Engineer: The target is the bacterial IS66 family insertion sequence element accessory protein TnpB: MLITAPTRILVAREAVDFRKQIDGLAALCEVELRESPLDGTLFVFRNRRNTALKMLIWTHGGFLLLYKKLERGRFRWPEMSADRRRITSAELAALLEGIDLSRCRRLGRWNPKTGVESVRDTG

The starting binder is a nanobody, numbered sequentially along its chain: QVQLQESGGGLVQAGGSLRLSCAASERTVIVGSYGWYRQAPGKEREFVATITRDGKTNYADSVKGRFTISRDNAKNTVYLQMNSLKPEDTAVYYCAANVRLRGRFRPYWGQGTQVTVSS

Folding the sequences together gives this model.
Amino acid sequence: MLITAPTRILVAREAVDFRKQIDGLAALCEVELRESPLDGTLFVFRNRRNTALKMLIWTHGGFLLLYKKLERGRFRWPEMSADRRRITSAELAALLEGIDLSRCRRLGRWNPKTGVESVRDTG
Amino acid sequence: QVQLQESGGGLVQAGGSLRLSCAASERTVIVGSYGWYRQAPGKEREFVATITRDGKTNYADSVKGRFTISRDNAKNTVYLQMNSLKPEDTAVYYCAANVRLRGRFRPYWGQGTQVTVSS
């Protein structure tokens, strides 16, 4: 569990060579994603086989690297057209449990707190 | 050896302005992102602002609209323009930089500069 909530969560589209550690992943953020690895963003990367993911975040004056490897199965990686996609904390929790985000139904447009009736206010 | 040195801190009255600078000691290194952080007495170091090499900025909500981060890549220097300062902005301000050395990026910290905002 992270002590500090991330400012945002970005999932990378492309698989990453998991021989990369903190320095290599920070470089990937800078060079390939053109995002700052220093702004408190939680970056989420997958290996080629979708059997493991790494998360990188700068917090409290250092990088924290989290690594989850599945014993069985594969992560269901979100679809995206850009090099990275912003997701919510709820979506990250689903991703970490192997849930396919394309099959998840969101409550309300702009995530309102009024429940189901907000879904009918499409703009 | 890369070192970061902050400058421009000081004492200022509420509503005033200060401009912080942070220069990397080595002009030949490639700096990716710069960041500014601050630490008030008895509190954890907190994010203030970042800027990528291509100029994309991000700010903490508490400073948005009042602070502006910028950089001069020729001088390997980052700046923080702080306007409409409040007593709550009192802290030691640290710069950080993600510096590429020998094909690897590593973060470096400055030693900090004190900013004090009086009522």
């Amino acid at each position: 569990m992270l002590i500090t909530a991330p400012t945002r969560i970005l999932v990378a589209r492309e698989a990453v060579d998991f021989r990369k550690q903190i320095d290599g992943l920070a470089a990937l953020c800078e060079v390939e994603l053109r995002e700052s690895p220093l702004d408190g963003t939680l970056f989420v990367f997958r290996n080629r086989r979708n059997t493991a993911l790494k998360m990188l975040i700068w917090t409290h004056g250092g990088f924290l690297l989290l690594y989850k490897k599945l014993e069985r199965g594969r992560f269901r990686w979100p679809e995206m057209s850009a090099d990275r996609r912003r997701i919510t904390s709820a979506e990250l929790a689903a991703l970490l449990e192997g849930i396919d985000l394309s099959r998840c139904r969101r409550l309300g447009r702009w995530n309102p707190k009024t429940g189901v009736e907000s879904v009918r206010d499409t703009g | 050896q890369v070192q970061l040195q902050e400058s421009g801190g000081g004492l200022v009255q509420a509503g005033g302005s200060l401009r912080l600078s942070c220069a990397a000691s080595e002009r030949t290194v490639i700096v990716g992102s710069y960041g500014w952080y601050r630490q008030a007495p008895g509190k954890e170091r907190e994010f203030v602002a970042t800027i990528t090499r291509d100029g994309k900025t991000n700010y903490a909500d508490s400073v948005k609209g009042r602070f502006t981060i910028s950089r001069d890549n020729a001088k390997n220097t980052v700046y923080l323009q702080m306007n409409s300062l409040k007593p709550e902005d009192t802290a030691v301000y640290y710069c950080a930089a993600n510096v590429r050395l020998r094909g690897r990026f590593r973060p470096y910290w400055g030693q900090g500069t004190q900013v004090t905002v009086s009522s």

Analyst: None of these binders has been made or assayed, so every structure and binding effect is a prediction.

Engineer: Is binding preserved, improved or reduced following G32→A in the binder's CDR1?

Analyst: Reduced, by prediction. G32 only grazes target E30, and the alanine variant has no reliable pose, so contacts cannot explain the loss. The starting design remains the current lead.

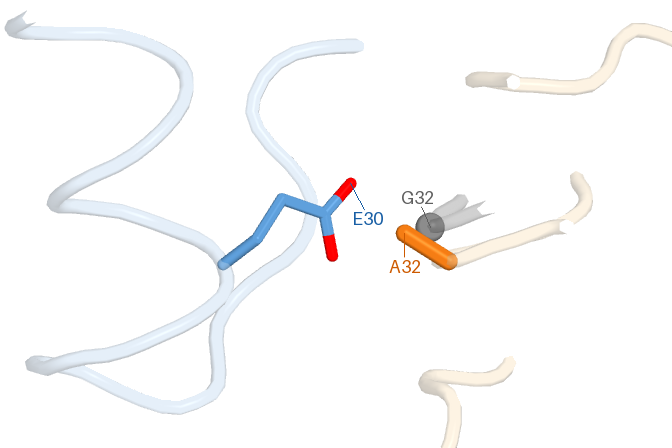
G32→A beside target E30, with the old side chain gray, the new one orange and target residues blue. Each close-up shows one of several predicted models, with close polar atoms joined by dashes; only those that persist from model to model count as bonds in the text.

Engineer: What do K56→R in CDR2 and R104→P and R106→Q in CDR3 do to the strength of the complex?

Analyst: Nothing notable is predicted. R56 keeps lysine's salt bridge to target E35 and adds a hydrogen bond to the backbone of target R34, but sits near that residue's positive charge. Binder positions 104 and 106 hardly engage the target before or after. The pose shifts, and the edits are dropped.

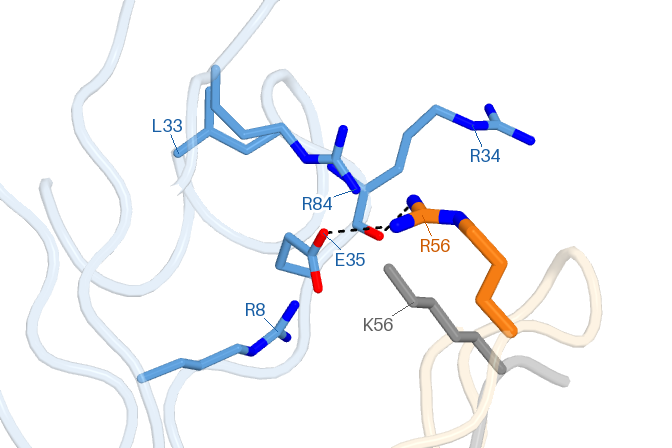
K56→R with target R8, R34, E35 and R84.

Engineer: Would you label G32→Y a gain, a loss or neutral?

Analyst: A predicted gain. Where glycine scarcely reached target E30, tyrosine rests against both E30 and V31. Its broad ring probably covers an exposed part of that helix. This becomes the current lead.

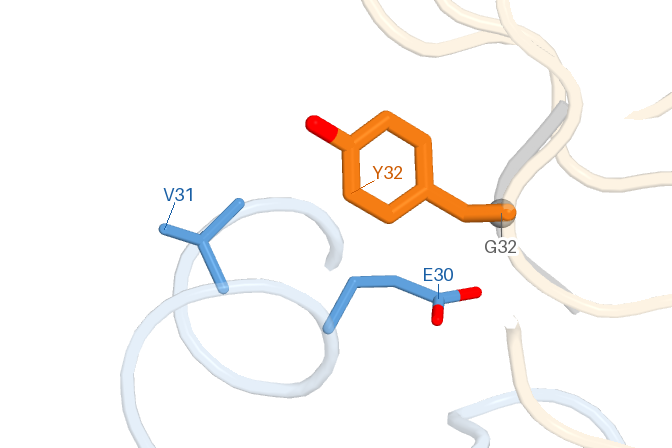
G32→Y with target E30 and V31.

Engineer: I'm deciding whether to order S33→F, in CDR1. Does it bind better or worse than the current lead?

Analyst: Far worse in the predictions. S33 hydrogen-bonds to target E30 and S36 and lies against L38. Phenylalanine gives no trustworthy pose, probably because it removes the hydroxyl and crowds a tight site. Serine stays.

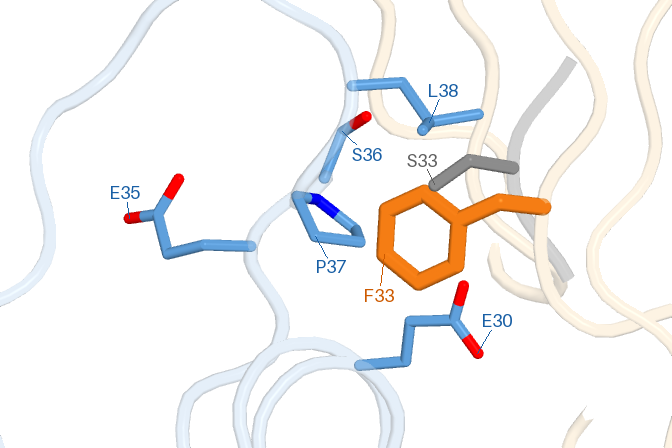
S33→F with target E30, S36 and L38.

Engineer: I'm worried Y32→N with N98→L, in CDR3, might wreck binding. Should I be?

Analyst: Yes, binding is predicted to worsen. N32 keeps contact with target E30 but loses V31. Binder position 98 trades a hydrogen bond to target E30 and contact with L38 for packing against P37 and F63. Either edit could be responsible, and neither is kept.

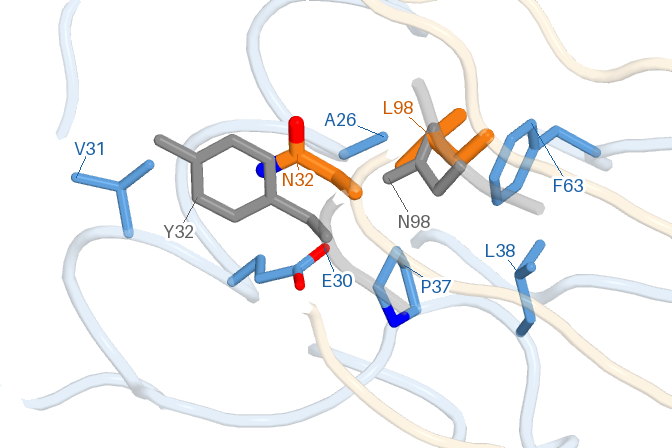
N98→L and Y32→N with target E30, V31, P37, L38 and F63.

Engineer: Does T50→S in CDR2 preserve, improve or reduce binding?

Analyst: It is expected to preserve it. Threonine touches target L38 and D39, while serine gives up L38 and gains a hydrogen bond to D39. Those changes may offset each other. The current lead keeps T50.

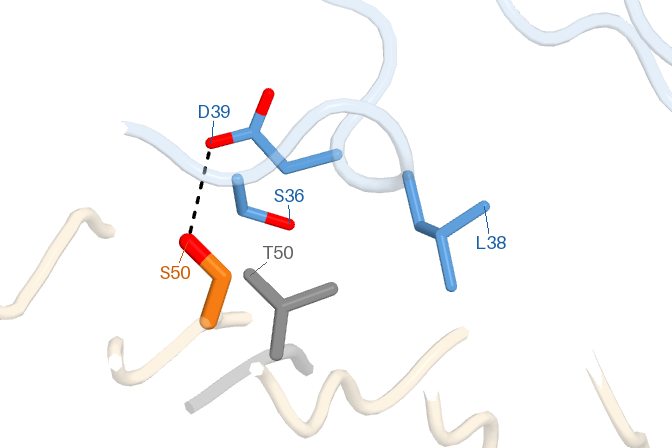
T50→S with target S36, L38 and D39.

Engineer: How does T50→L with P107→I, in CDR3, affect the strength of the complex?

Analyst: It greatly weakens the modelled complex. T50 sits against target L38 and D39, and binder P107 against target W58 and F63. The variant has no dependable pose. Extra bulk may be the problem at either site, and both edits are discarded.

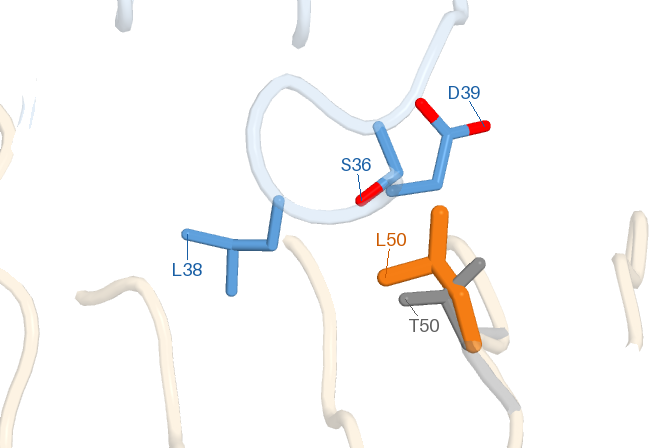
T50→L, with the variant laid onto the earlier design's pose, beside target S36, L38 and D39.

Engineer: Is N98→M a gain, a loss or neutral?

Analyst: A computed gain. Asparagine's hydrogen bond to target E30 goes, but methionine lies against E30, P37, L38 and F63. A flexible, nonpolar chain seems to suit this largely hydrophobic patch. M98 joins Y32 in the current lead.

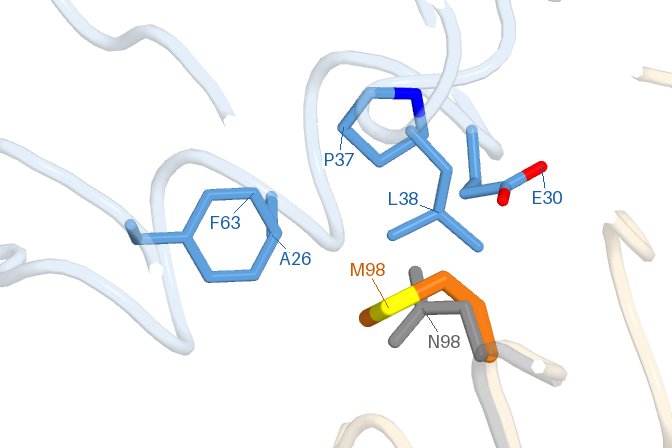
N98→M with target E30, P37, L38 and F63.

Engineer: Suppose I order T50→V with N58→R, both in CDR2. Better or worse?

Analyst: Better; predicted binding improves. N58's hydrogen bond to target D39 becomes a salt bridge, and the arginine also touches target R8 despite their like charges. V50 keeps contact with target D39 but loses S36 and L38. The charge pairing is a plausible contributor, though this trial cannot separate the edits. Both carry forward.

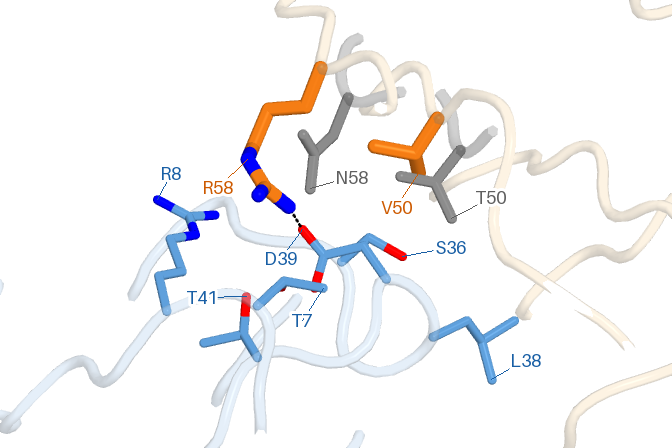
N58→R and T50→V with target R8, S36, L38 and D39.

Engineer: Should I worry that M98→L might wreck binding?

Analyst: Yes, predicted binding falls sharply. In the current lead, methionine touches target E30, P37 and L38, whereas the leucine variant cannot be placed with confidence. Branched leucine may fit these surroundings less easily, although it is also hydrophobic. M98 stays.

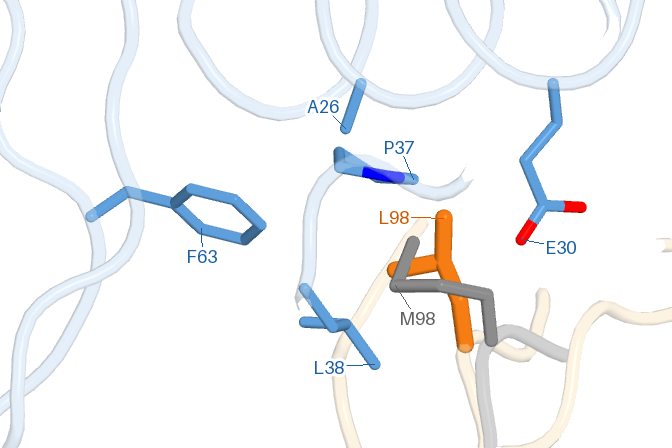
M98→L with target A26, E30, P37, L38 and F63.

Engineer: Is binding preserved, improved or reduced after R58→Q?

Analyst: Reduced, as modelled. Glutamine loses the salt bridge and only brushes target R8 and D39. This suggests that pairing with D39 outweighs any repulsion from R8, and the binder keeps R58.

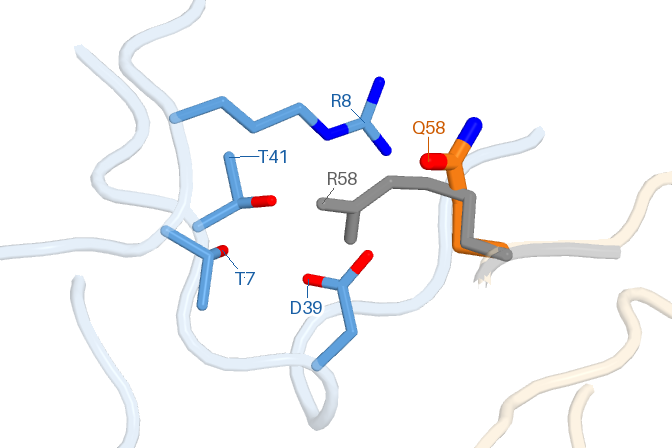
R58→Q with target T7, R8, D39 and T41.

Engineer: What do T52→N and R58→Y in CDR2, plus A97→T in CDR3, do to the complex?

Analyst: They are predicted to weaken it greatly. Y58 touches target R8 and D39 but cannot form arginine's salt bridge. Binder position 52 swaps packing against target E35 for a hydrogen bond to the R34 backbone, while 97 still only skims target L38. The lost charge may explain part of the drop. None is kept.

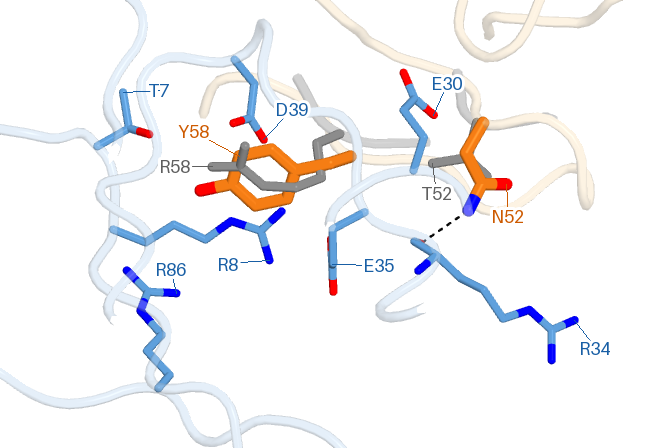
R58→Y and T52→N with target R8, R34, E35 and D39.

Engineer: How would you label Y32→I: gain, loss or neutral?

Analyst: A large predicted loss. Tyrosine covers target E30 and V31, while isoleucine yields no reliable pose. Since alanine also fared worse than glycine, adding nonpolar bulk seems insufficient, and tyrosine's shape and reach may matter. Y32 stays.

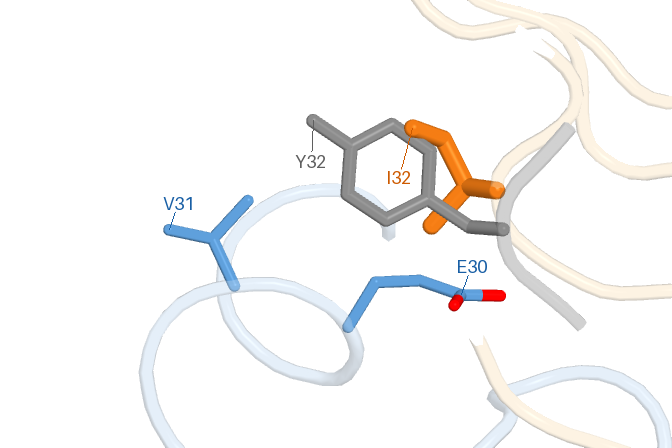
Y32→I with target E30 and V31.

Engineer: I'm considering ordering V50→T, R58→N and M98→L together. Better or worse than the current lead?

Analyst: Worse; computed binding drops. T50 regains target L38, but N58 offers target D39 a hydrogen bond in place of the salt bridge. L98 touches target A26 and P37, giving up methionine's contacts with E30 and L38. The individual effects are unclear, and the current lead stands.

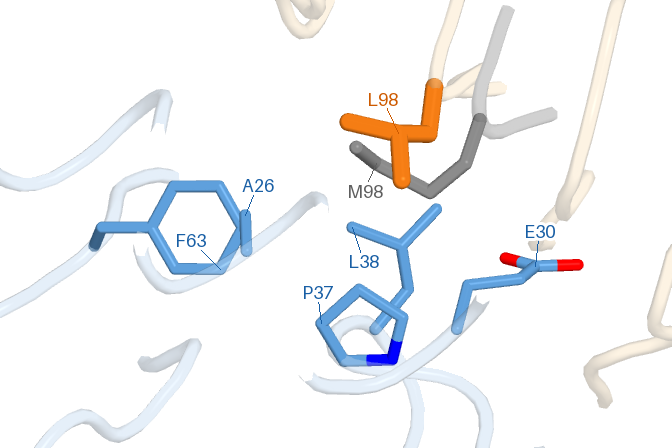
M98→L with target A26, E30, P37, L38 and F63.

Engineer: Should I be worried about Y34→M in CDR1 with T52→R?

Analyst: No, predicted binding is about the same. Binder position 34 has no steady target contact either way. T52 touches only target E35, whereas arginine adds a salt bridge to E30 and hydrogen bonds to the E30 and R34 backbones. Losses elsewhere, including binder M98's contact with target E30, may cancel the benefit. The pair is set aside.

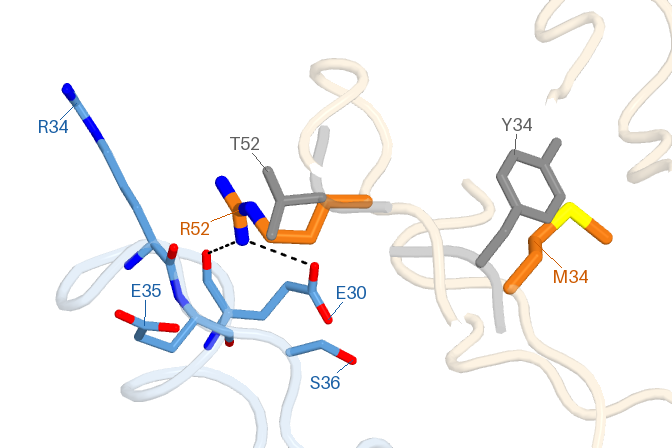
T52→R and Y34→M with target E30, R34, E35 and S36.

Engineer: Do Y32→H, M98→F and, also in CDR3, F105→Y preserve, improve or reduce binding?

Analyst: They reduce it severely, by prediction. H32 loses target V31, and Y105 keeps target A27 but loses E30 and V31. F98 spreads over target A26, A27, P37, L38 and F63, yet binder S33 loses its backbone hydrogen bond to target E30. The larger side chains may disturb the fit along the helix, but no single edit can be blamed. All are dropped.

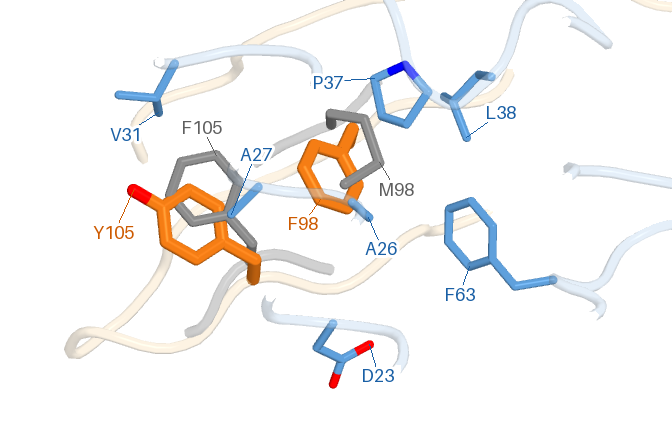
M98→F and F105→Y with target A26, A27, V31, P37, L38 and F63.

Engineer: What do Y34→M, M98→L and P107→A do to the strength of the complex?

Analyst: They strengthen the modelled complex. L98 keeps target P37 and L38 and exchanges E30 for A26. A107 retains proline's contacts with target W58 and F63 but releases L38. M34 makes no steady target contact, while binder framework Y37 gains a hydrogen bond to the target G40 backbone and packing against W58. Since M98→L alone fared much worse, A107 or M34 may help accommodate leucine. All three carry forward.

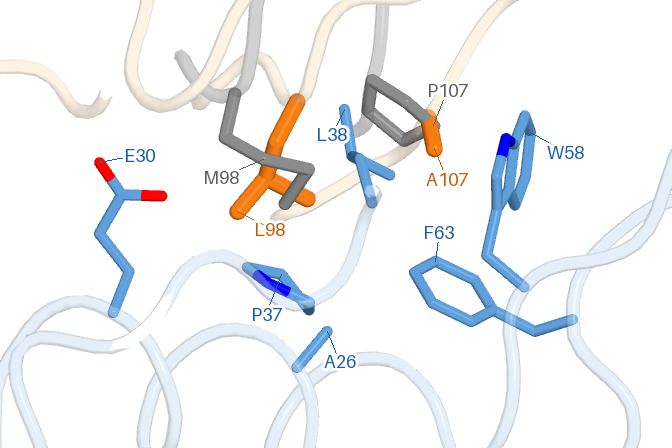
M98→L and P107→A with target A26, P37, L38, W58 and F63.

Engineer: Which design is best overall?

Analyst: That one, with G32→Y, Y34→M, T50→V, N58→R, N98→L and P107→A. It has a confidently modelled interface and is predicted to bind far better than the start: QVQLQESGGGLVQAGGSLRLSCAASERTVIVYSMGWYRQAPGKEREFVAVITRDGKTRYADSVKGRFTISRDNAKNTVYLQMNSLKPEDTAVYYCAALVRLRGRFRAYWGQGTQVTVSS

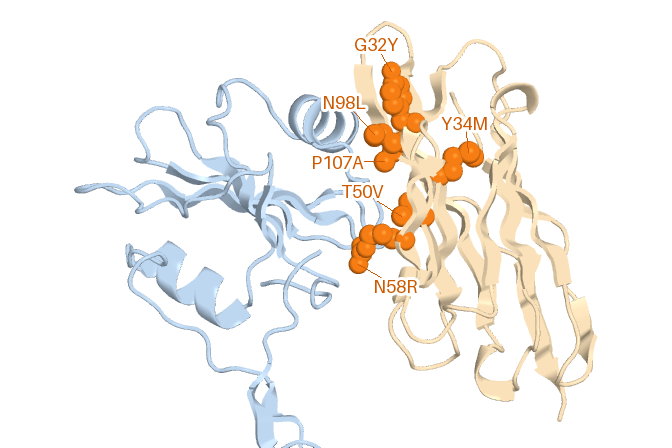
The whole final complex, with the target pale blue, the binder pale orange and side chains that differ from the start as orange spheres.

Engineer: What does this target want from a binder?

Analyst: The predictions favor tyrosine at binder position 32 against the target helix at E30, and a small serine at 33 hydrogen-bonding to target E30 and S36. Target D39 is best met by arginine at 58, with a compact side chain at 50.

The hydrophobic surface around target P37, L38, W58 and F63 favors a nonpolar chain at binder position 98, either methionine or leucine accompanied by M34 and A107. Binder F105 covers target A27, and framework Y37, F47 and W109 add aromatic contacts, though those three are never varied.

The predictions argue against phenylalanine at 33, alanine or isoleucine at 32, removing the charge at 58, and M98→L on its own. Enlarging 50 and 107 together also fares poorly, and the variants with extra arginine contacts at 52 or 56 bring no clear predicted gain.